Client: What is the target, and what is its site like?

Consultant: It is a 4'-phosphopantetheinyl transferase domain-containing protein from Basidiomycota, possibly just one domain of it. The site is mostly helical, bordered by loops and a strand, and mixes many basic side chains with aromatic and aliphatic ones. Every effect described here rests on how a model scores a predicted interface, so both structures and outcomes are computed, not measured.

Client: I start from a 93-residue minibinder, and each variant is compared with the best design so far, the template.

Target: MLVGVGVDLVHLARVRSLCSRRTPLKLASRILSTQELDHYTHTAHTLDQQHHYLALRWAAKEAAYKALYPHCKPTWKDLAVSKPARSPKPALAWATDSSFVDPHLAHLAMHLSISHDNDHLVAFVVVEQRQP

Starting binder: SKEELKKLVLEEGDEEGKDFSKDTQNFLRRFMKKVVGNDFSKQDLMFARNLVRQVAQEARENPEITEEDVKKQILEEFLDYLGLDEKYLKLYQ

Predicted complex (target, then binder):
């Protein structure tokens, strides 16, 4: 059963501007879950990689919130985006160490699609409830 | 909608304030009222909501973080996020 859909557009220039006023790590610490932050520090080495890493996850999490509201109201740290080893596509899930996660939320399937063109990144999220 | 998001921002301030002194509760309420009273984007509103929730949670998990630290951190980080633009000086007052 469809719970909701959400879409969000991020302009990478804005992410660069925010990072130039504060370190990219400060922004990352607010957007990224603990597991994502660990991954970020080990994989995003250039400023362009850092900005893209943050922009993708920010857009995905904004879209996810829109798809989930008002069913539930996670923060950005309650969500995680990963790239499965066999897939070119990023995947959205509940953060593994989030205290927000309720057993009833385990029945939600979250689907993420990302498109990037020029300096814009769009995230599209569909949330469905699996039948018990 | 932006109006629904403004309600969420105000609710977050009230909800997180429950664990603090009356002075800090009043700070959070005033801060969030100023946030929704400005012409901020939806993304800025979501940043403020997430910032307050996260800072409050950090204080609950770390007893060395004082309520003064909470108030300072929220103001400092949000103004840093905004770039200390002149139109945002009201948040200092």

What happens with binder Tyr81 to Trp, in helix 4?

Consultant: Tyr81 lies against target Leu18 and Trp58 and hydrogen-bonds to Arg14 and, through its backbone, Arg21. The variant ranks about level. Trp keeps the packing without either bond, so those bonds seem dispensable.

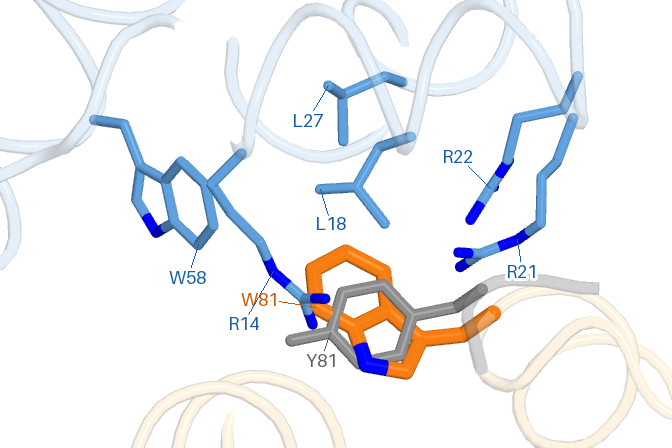
Tyr81 to Trp near target Arg14, Leu18 and Trp58, with the old side chain gray, the new one orange and target residues blue. These views use one predicted model apiece and draw its polar contacts as dashes; the text follows the consensus of the predictions, so the two can differ.

Client: And Val55 to Pro, in binder helix 3?

Consultant: Val55 only grazes target Arg30. Computed binding goes down sharply, and the model cannot place the binder reliably. Proline probably distorts the helix that carries most of the interface.

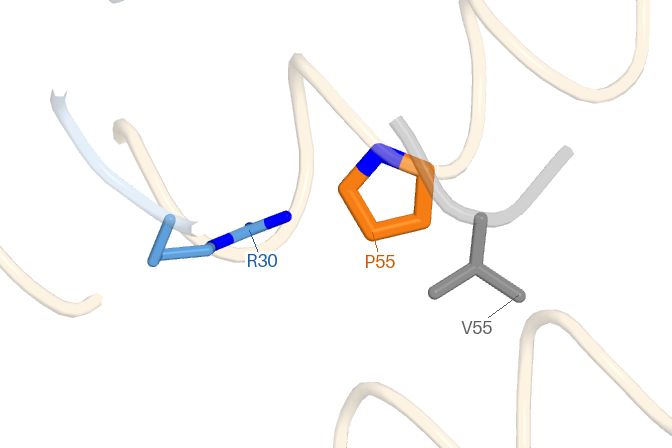
Val55 to Pro beside target Arg30.

Client: What about binder Tyr81 to Asp?

Consultant: This removes the ring resting on target Leu18 and Trp58. Computed binding holds steady. Asp forms a salt bridge with target Arg22, and binder Asp44 gains one with Arg21, which may offset the lost packing.

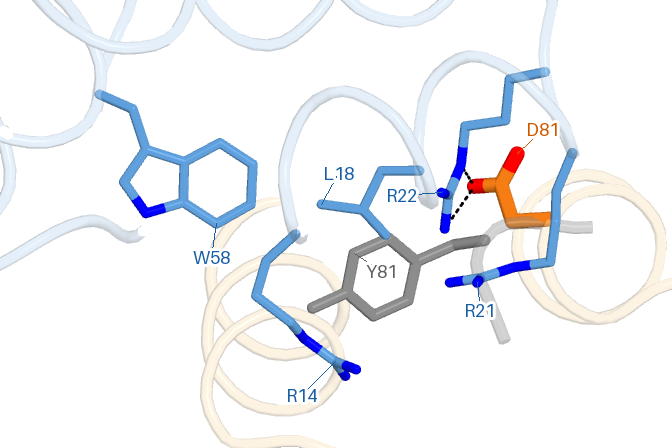
Tyr81 to Asp among target Leu18, Arg21, Arg22 and Trp58.

Client: Binder Val55 to Ile?

Consultant: Valine's contact with target Arg30 is marginal, and the mutation is computed to be neutral. Ile is just as peripheral and presumably leaves the helix intact.

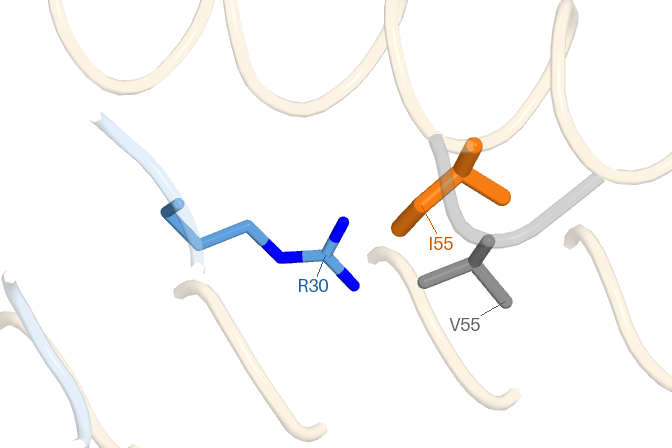
Val55 to Ile next to target Arg30.

Client: How does Phe47 to Trp fare, in binder helix 3?

Consultant: Phe47 rests on target Trp76. The score does not separate this variant from the template. The larger ring also reaches target Leu27, Arg30, Ile31 and Trp58, so there appears to be room, but more contact need not mean a better rank.

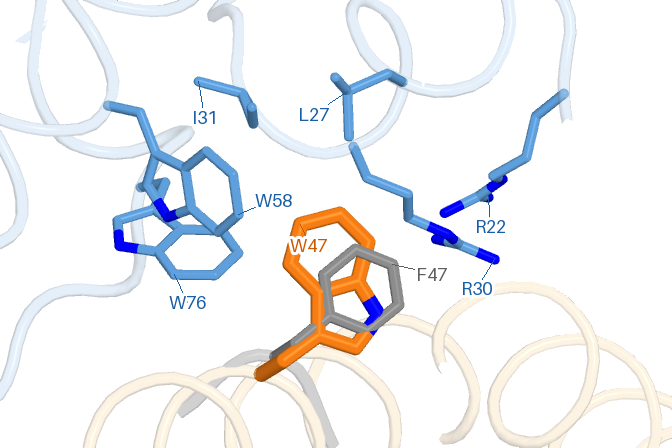
Phe47 to Trp amid target Leu27, Arg30, Ile31, Trp58 and Trp76.

Client: Glu77 to Tyr, in binder helix 4?

Consultant: Glu77 makes a salt bridge with target Arg30. The variant is far inferior by the score, with no dependable binding arrangement. A neutral ring likely cannot replace that charge pairing.

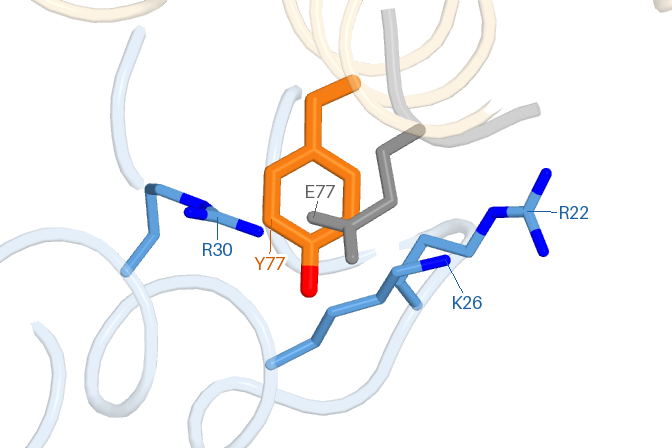
Glu77 to Tyr near target Arg22, Lys26 and Arg30.

Client: And Asn50 to Val, in binder helix 3?

Consultant: Asn50 sits against target Thr75 and Trp76 and hydrogen-bonds to the Trp76 backbone. This is computed to be strongly unfavorable, and the docking becomes uncertain. Valine's side chain cannot make that bond, which may help fix the helix in place.

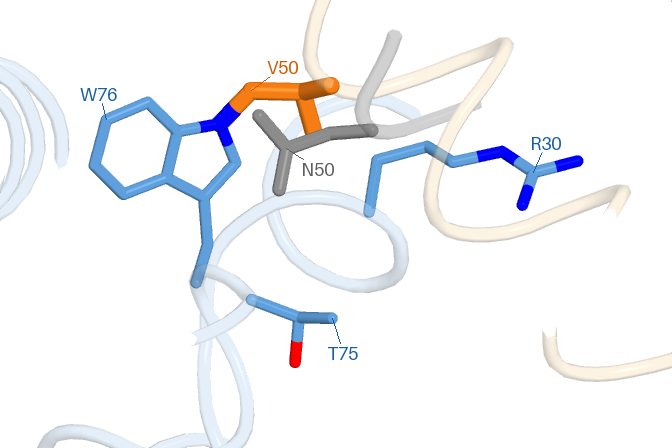
Asn50 to Val by target Thr75 and Trp76.

Client: What of Asp44 to Met, in the same helix?

Consultant: Asp44 pairs with the charge of target Arg14. The variant ranks much worse, and no convincing complex emerges. Uncharged Met presumably leaves the arginine short of a partner.

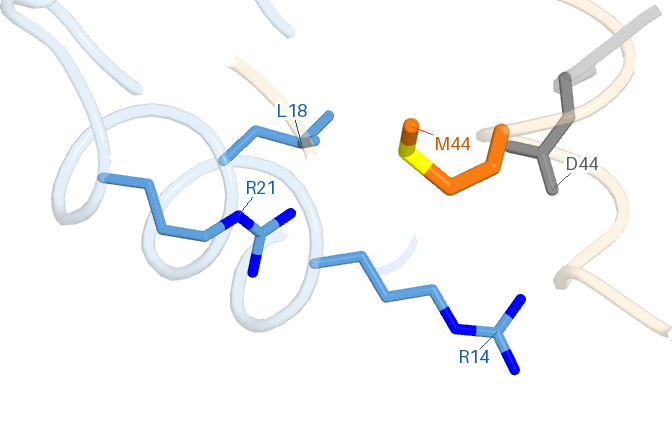
Asp44 to Met near target Arg14, Leu18 and Arg21.

Client: Glu61 to Lys, also in binder helix 3?

Consultant: Glu61 has no consistent contact with the target. Computed binding goes up, and this variant becomes the template. Lys makes no lasting contact either, so the contacts do not explain the gain. An effect within the binder itself is possible.

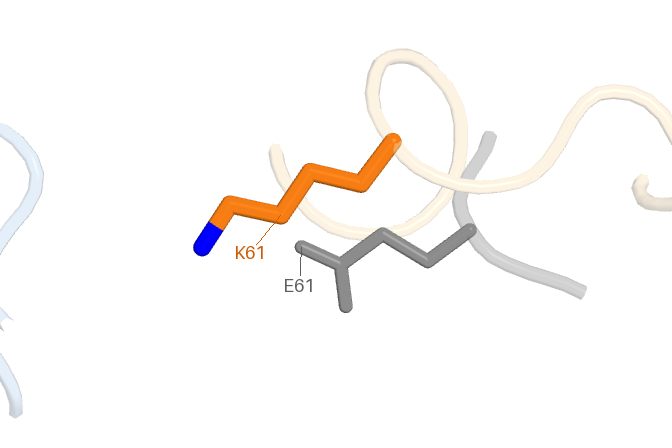
Glu61 to Lys, with no target residue close enough to be drawn.

Client: With Lys61 in place, what does binder Tyr81 to His do?

Consultant: In this template, Tyr81 touches target Leu18 and hydrogen-bonds to Arg14 and Arg21. The variant ranks worse. His keeps the Leu18 and Arg21 contacts but loses the Arg14 bond. Trp and Asp lose it without penalty, so perhaps His simply offers neither Trp's broad surface nor Asp's charge in return.

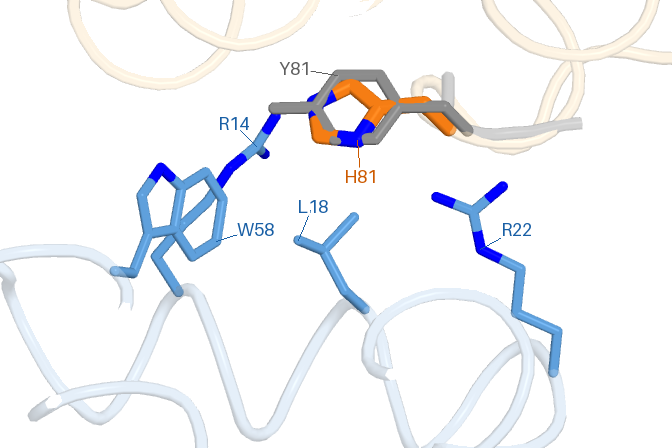
Tyr81 to His near target Arg14, Leu18 and Trp58.

Client: And its neighbor, Asp80 to Ser?

Consultant: Binder Asp80 forms a salt bridge with target Arg22. The mutation is computed to be unfavorable. Ser merely brushes target Arg21 and Arg22, suggesting that polarity without charge is not enough.

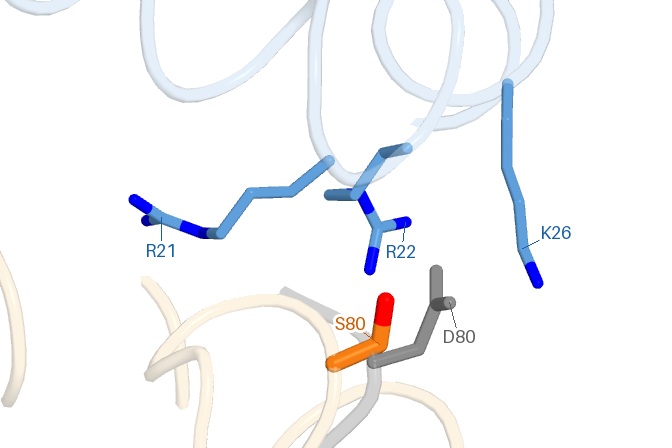
Asp80 to Ser by target Arg21, Arg22 and Lys26.

Client: Glu58 to Phe, in binder helix 3?

Consultant: Glu58 is another acidic partner of target Arg30. Computed binding goes down steeply, and the binder's placement becomes doubtful. Together with the Glu77 result, this suggests that Arg30 needs both carboxylates, though ring bulk may also matter.

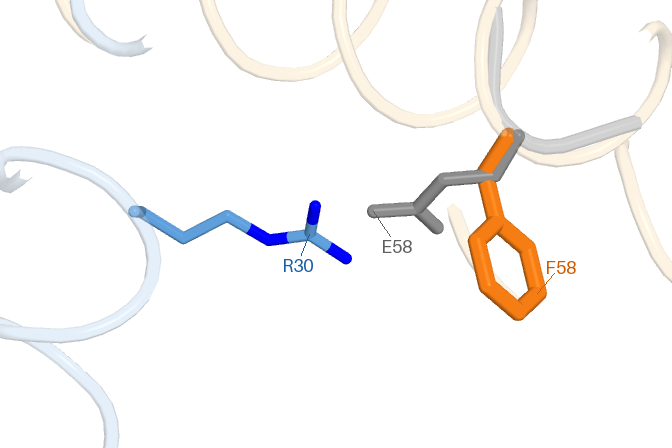
Glu58 to Phe beside target Arg30, with the variant overlaid on the template's pose.

Client: Binder Asp44 to Tyr?

Consultant: Again the residue replaced is salt-bridged to target Arg14. By the score the variant is greatly inferior, and its position on the target is unresolved. Both Met and Tyr are larger and uncharged, so a compact acid seems to suit this spot.

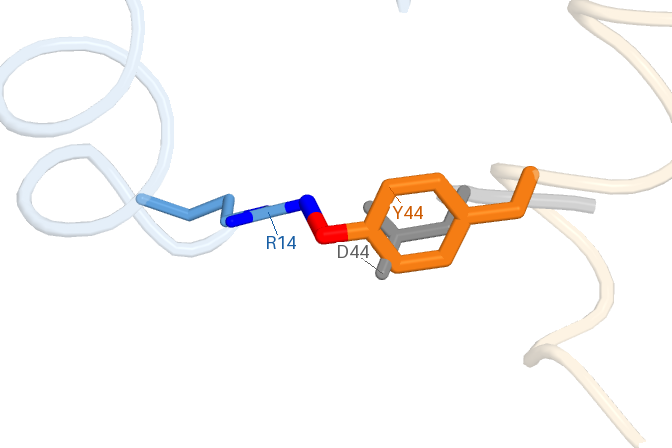
Asp44 to Tyr next to target Arg14.

Client: How about Arg53 to Tyr, in binder helix 3?

Consultant: Arg53 hydrogen-bonds to the backbone of target Lys73 and Pro74 and leans on Lys73 and Thr75. The ranking is essentially unchanged. Tyr keeps only Thr75, while binder Glu4 and Glu77 gain contacts with target Tyr69 and Arg22. The loop bonds appear replaceable.

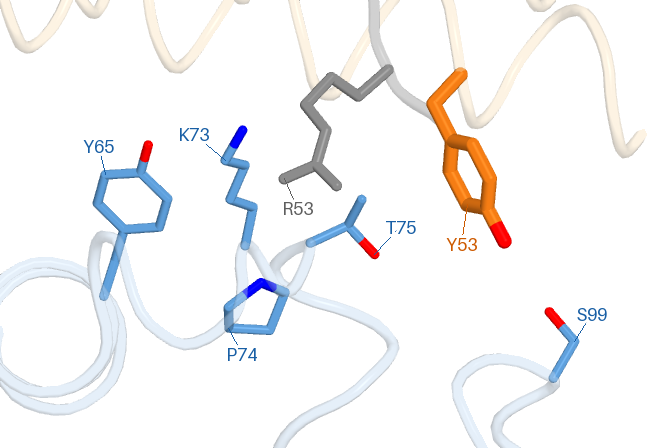
Arg53 to Tyr along target Lys73, Pro74 and Thr75.

Client: Binder Asp80 to Ile?

Consultant: Asp80 is the acid facing target Arg22. This variant ranks far worse. Ile touches Arg22 without pairing with its charge, and binder Arg53 loses its bond to the target's Lys73 backbone. As with Ser, the missing charge is the likely cause, and a hydrophobic group may suit these basic surroundings even less.

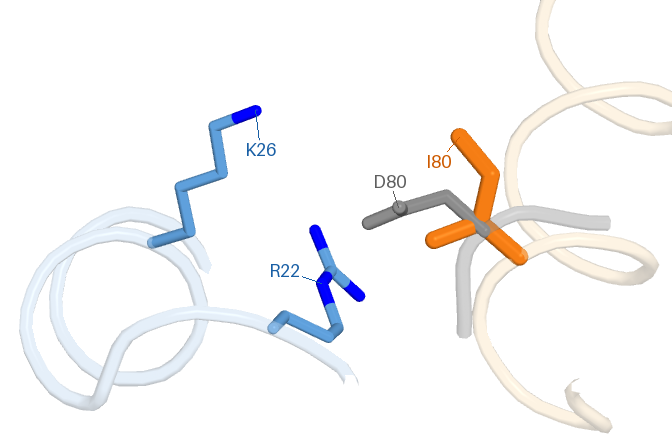
Asp80 to Ile near target Arg22 and Lys26.

Client: What about Gln43 to Tyr, early in binder helix 3?

Consultant: In the template, Gln43 only skims target Asp8, Leu9, Val10, Arg14 and Trp58. The variant is superior by the score and becomes the template, keeping Lys61. Tyr settles against target Val10, Arg14 and Trp58 and hydrogen-bonds to the His11 backbone. Binder Lys42 gains a salt bridge with target Asp8 and a bond to the Leu9 backbone, and binder Met46 reaches Trp58. The ring probably fills an underused space and ties this end of the helix to the strand.

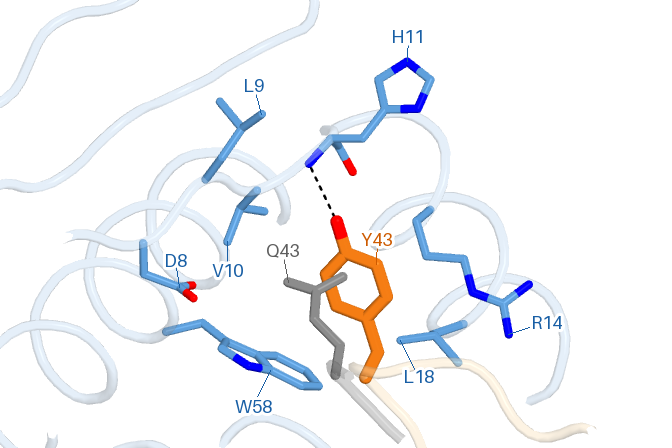
Gln43 to Tyr among target Val10, His11, Arg14 and Trp58.

Client: Leu51 to Glu, further along that helix?

Consultant: Leu51 lies against target Arg30. The mutation is computed to be highly unfavorable. Glu does form a salt bridge with Arg30, but binder Glu15, Phe47 and Arg53 lose contacts with target Lys73, Leu27 and Pro74, respectively. A third acid may crowd Glu58 and Glu77 while removing useful nonpolar packing.

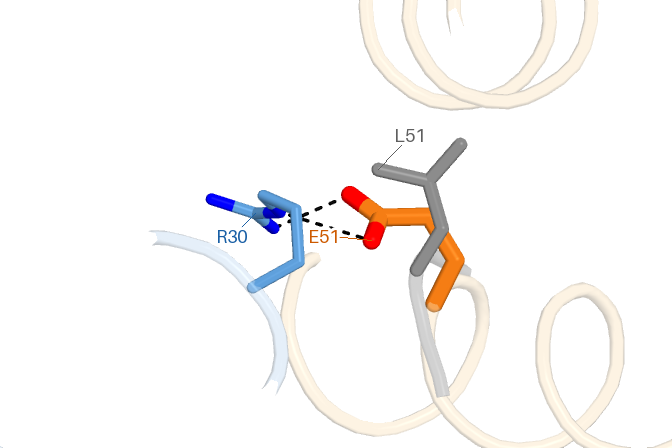
Leu51 to Glu beside target Arg30.

Client: And Gln57 to Arg, in binder helix 3?

Consultant: Gln57 makes glancing contact with target Thr75, Asp78 and Ser99. Computed binding stays about where it is, so the template stands. Arg gains a salt bridge with Asp78, but such a pair at the rim may add little in competition with water.

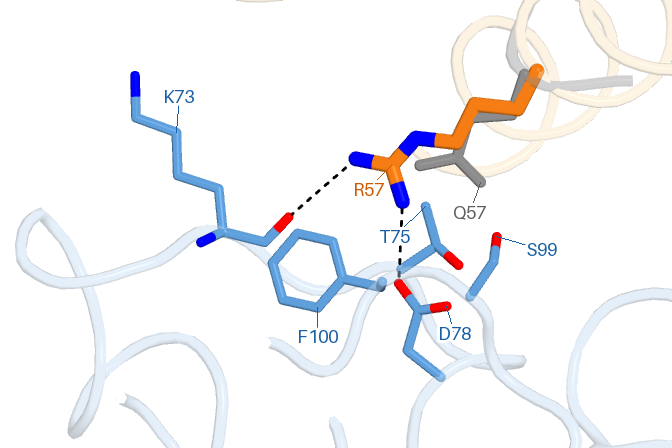
Gln57 to Arg near target Thr75, Asp78 and Ser99.

Client: Which design is best overall?

Consultant: The one carrying Glu61 to Lys and Gln43 to Tyr. It ranks far better than the start, and its interface is predicted with confidence.

Final binder: SKEELKKLVLEEGDEEGKDFSKDTQNFLRRFMKKVVGNDFSKYDLMFARNLVRQVAQEARKNPEITEEDVKKQILEEFLDYLGLDEKYLKLYQ

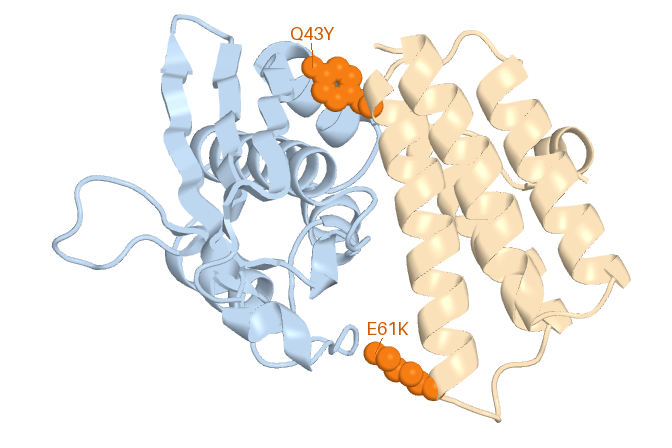
The final complex, with the target pale blue, the binder pale orange and the side chains at mutated positions 43 and 61 as orange spheres.

Client: So what does this target want from a binder?

Consultant: The predictions favor an intact helix 3, supported by helix 4, presenting acids to the target's basic residues. Binder Asp44 meets Arg14, Glu58 and Glu77 meet Arg30, and Asp80 meets Arg22 or, in the final model, Lys26. They also favor Tyr43 against the target's strand and Trp58, Asn50 bonding to the Trp76 backbone, and nonpolar Leu51 on Arg30. Lys is preferred to Glu at binder position 61, for unclear reasons.

There is latitude in the binder too: position 47 takes Phe or Trp, 53 Arg or Tyr, 55 Val or Ile, 57 Gln or Arg, and 81 Tyr, Trp or Asp, though His ranks worse. The predictions argue against neutralizing those four acids, replacing Asn50 with a hydrophobic residue, putting proline in helix 3, or adding an acid at position 51.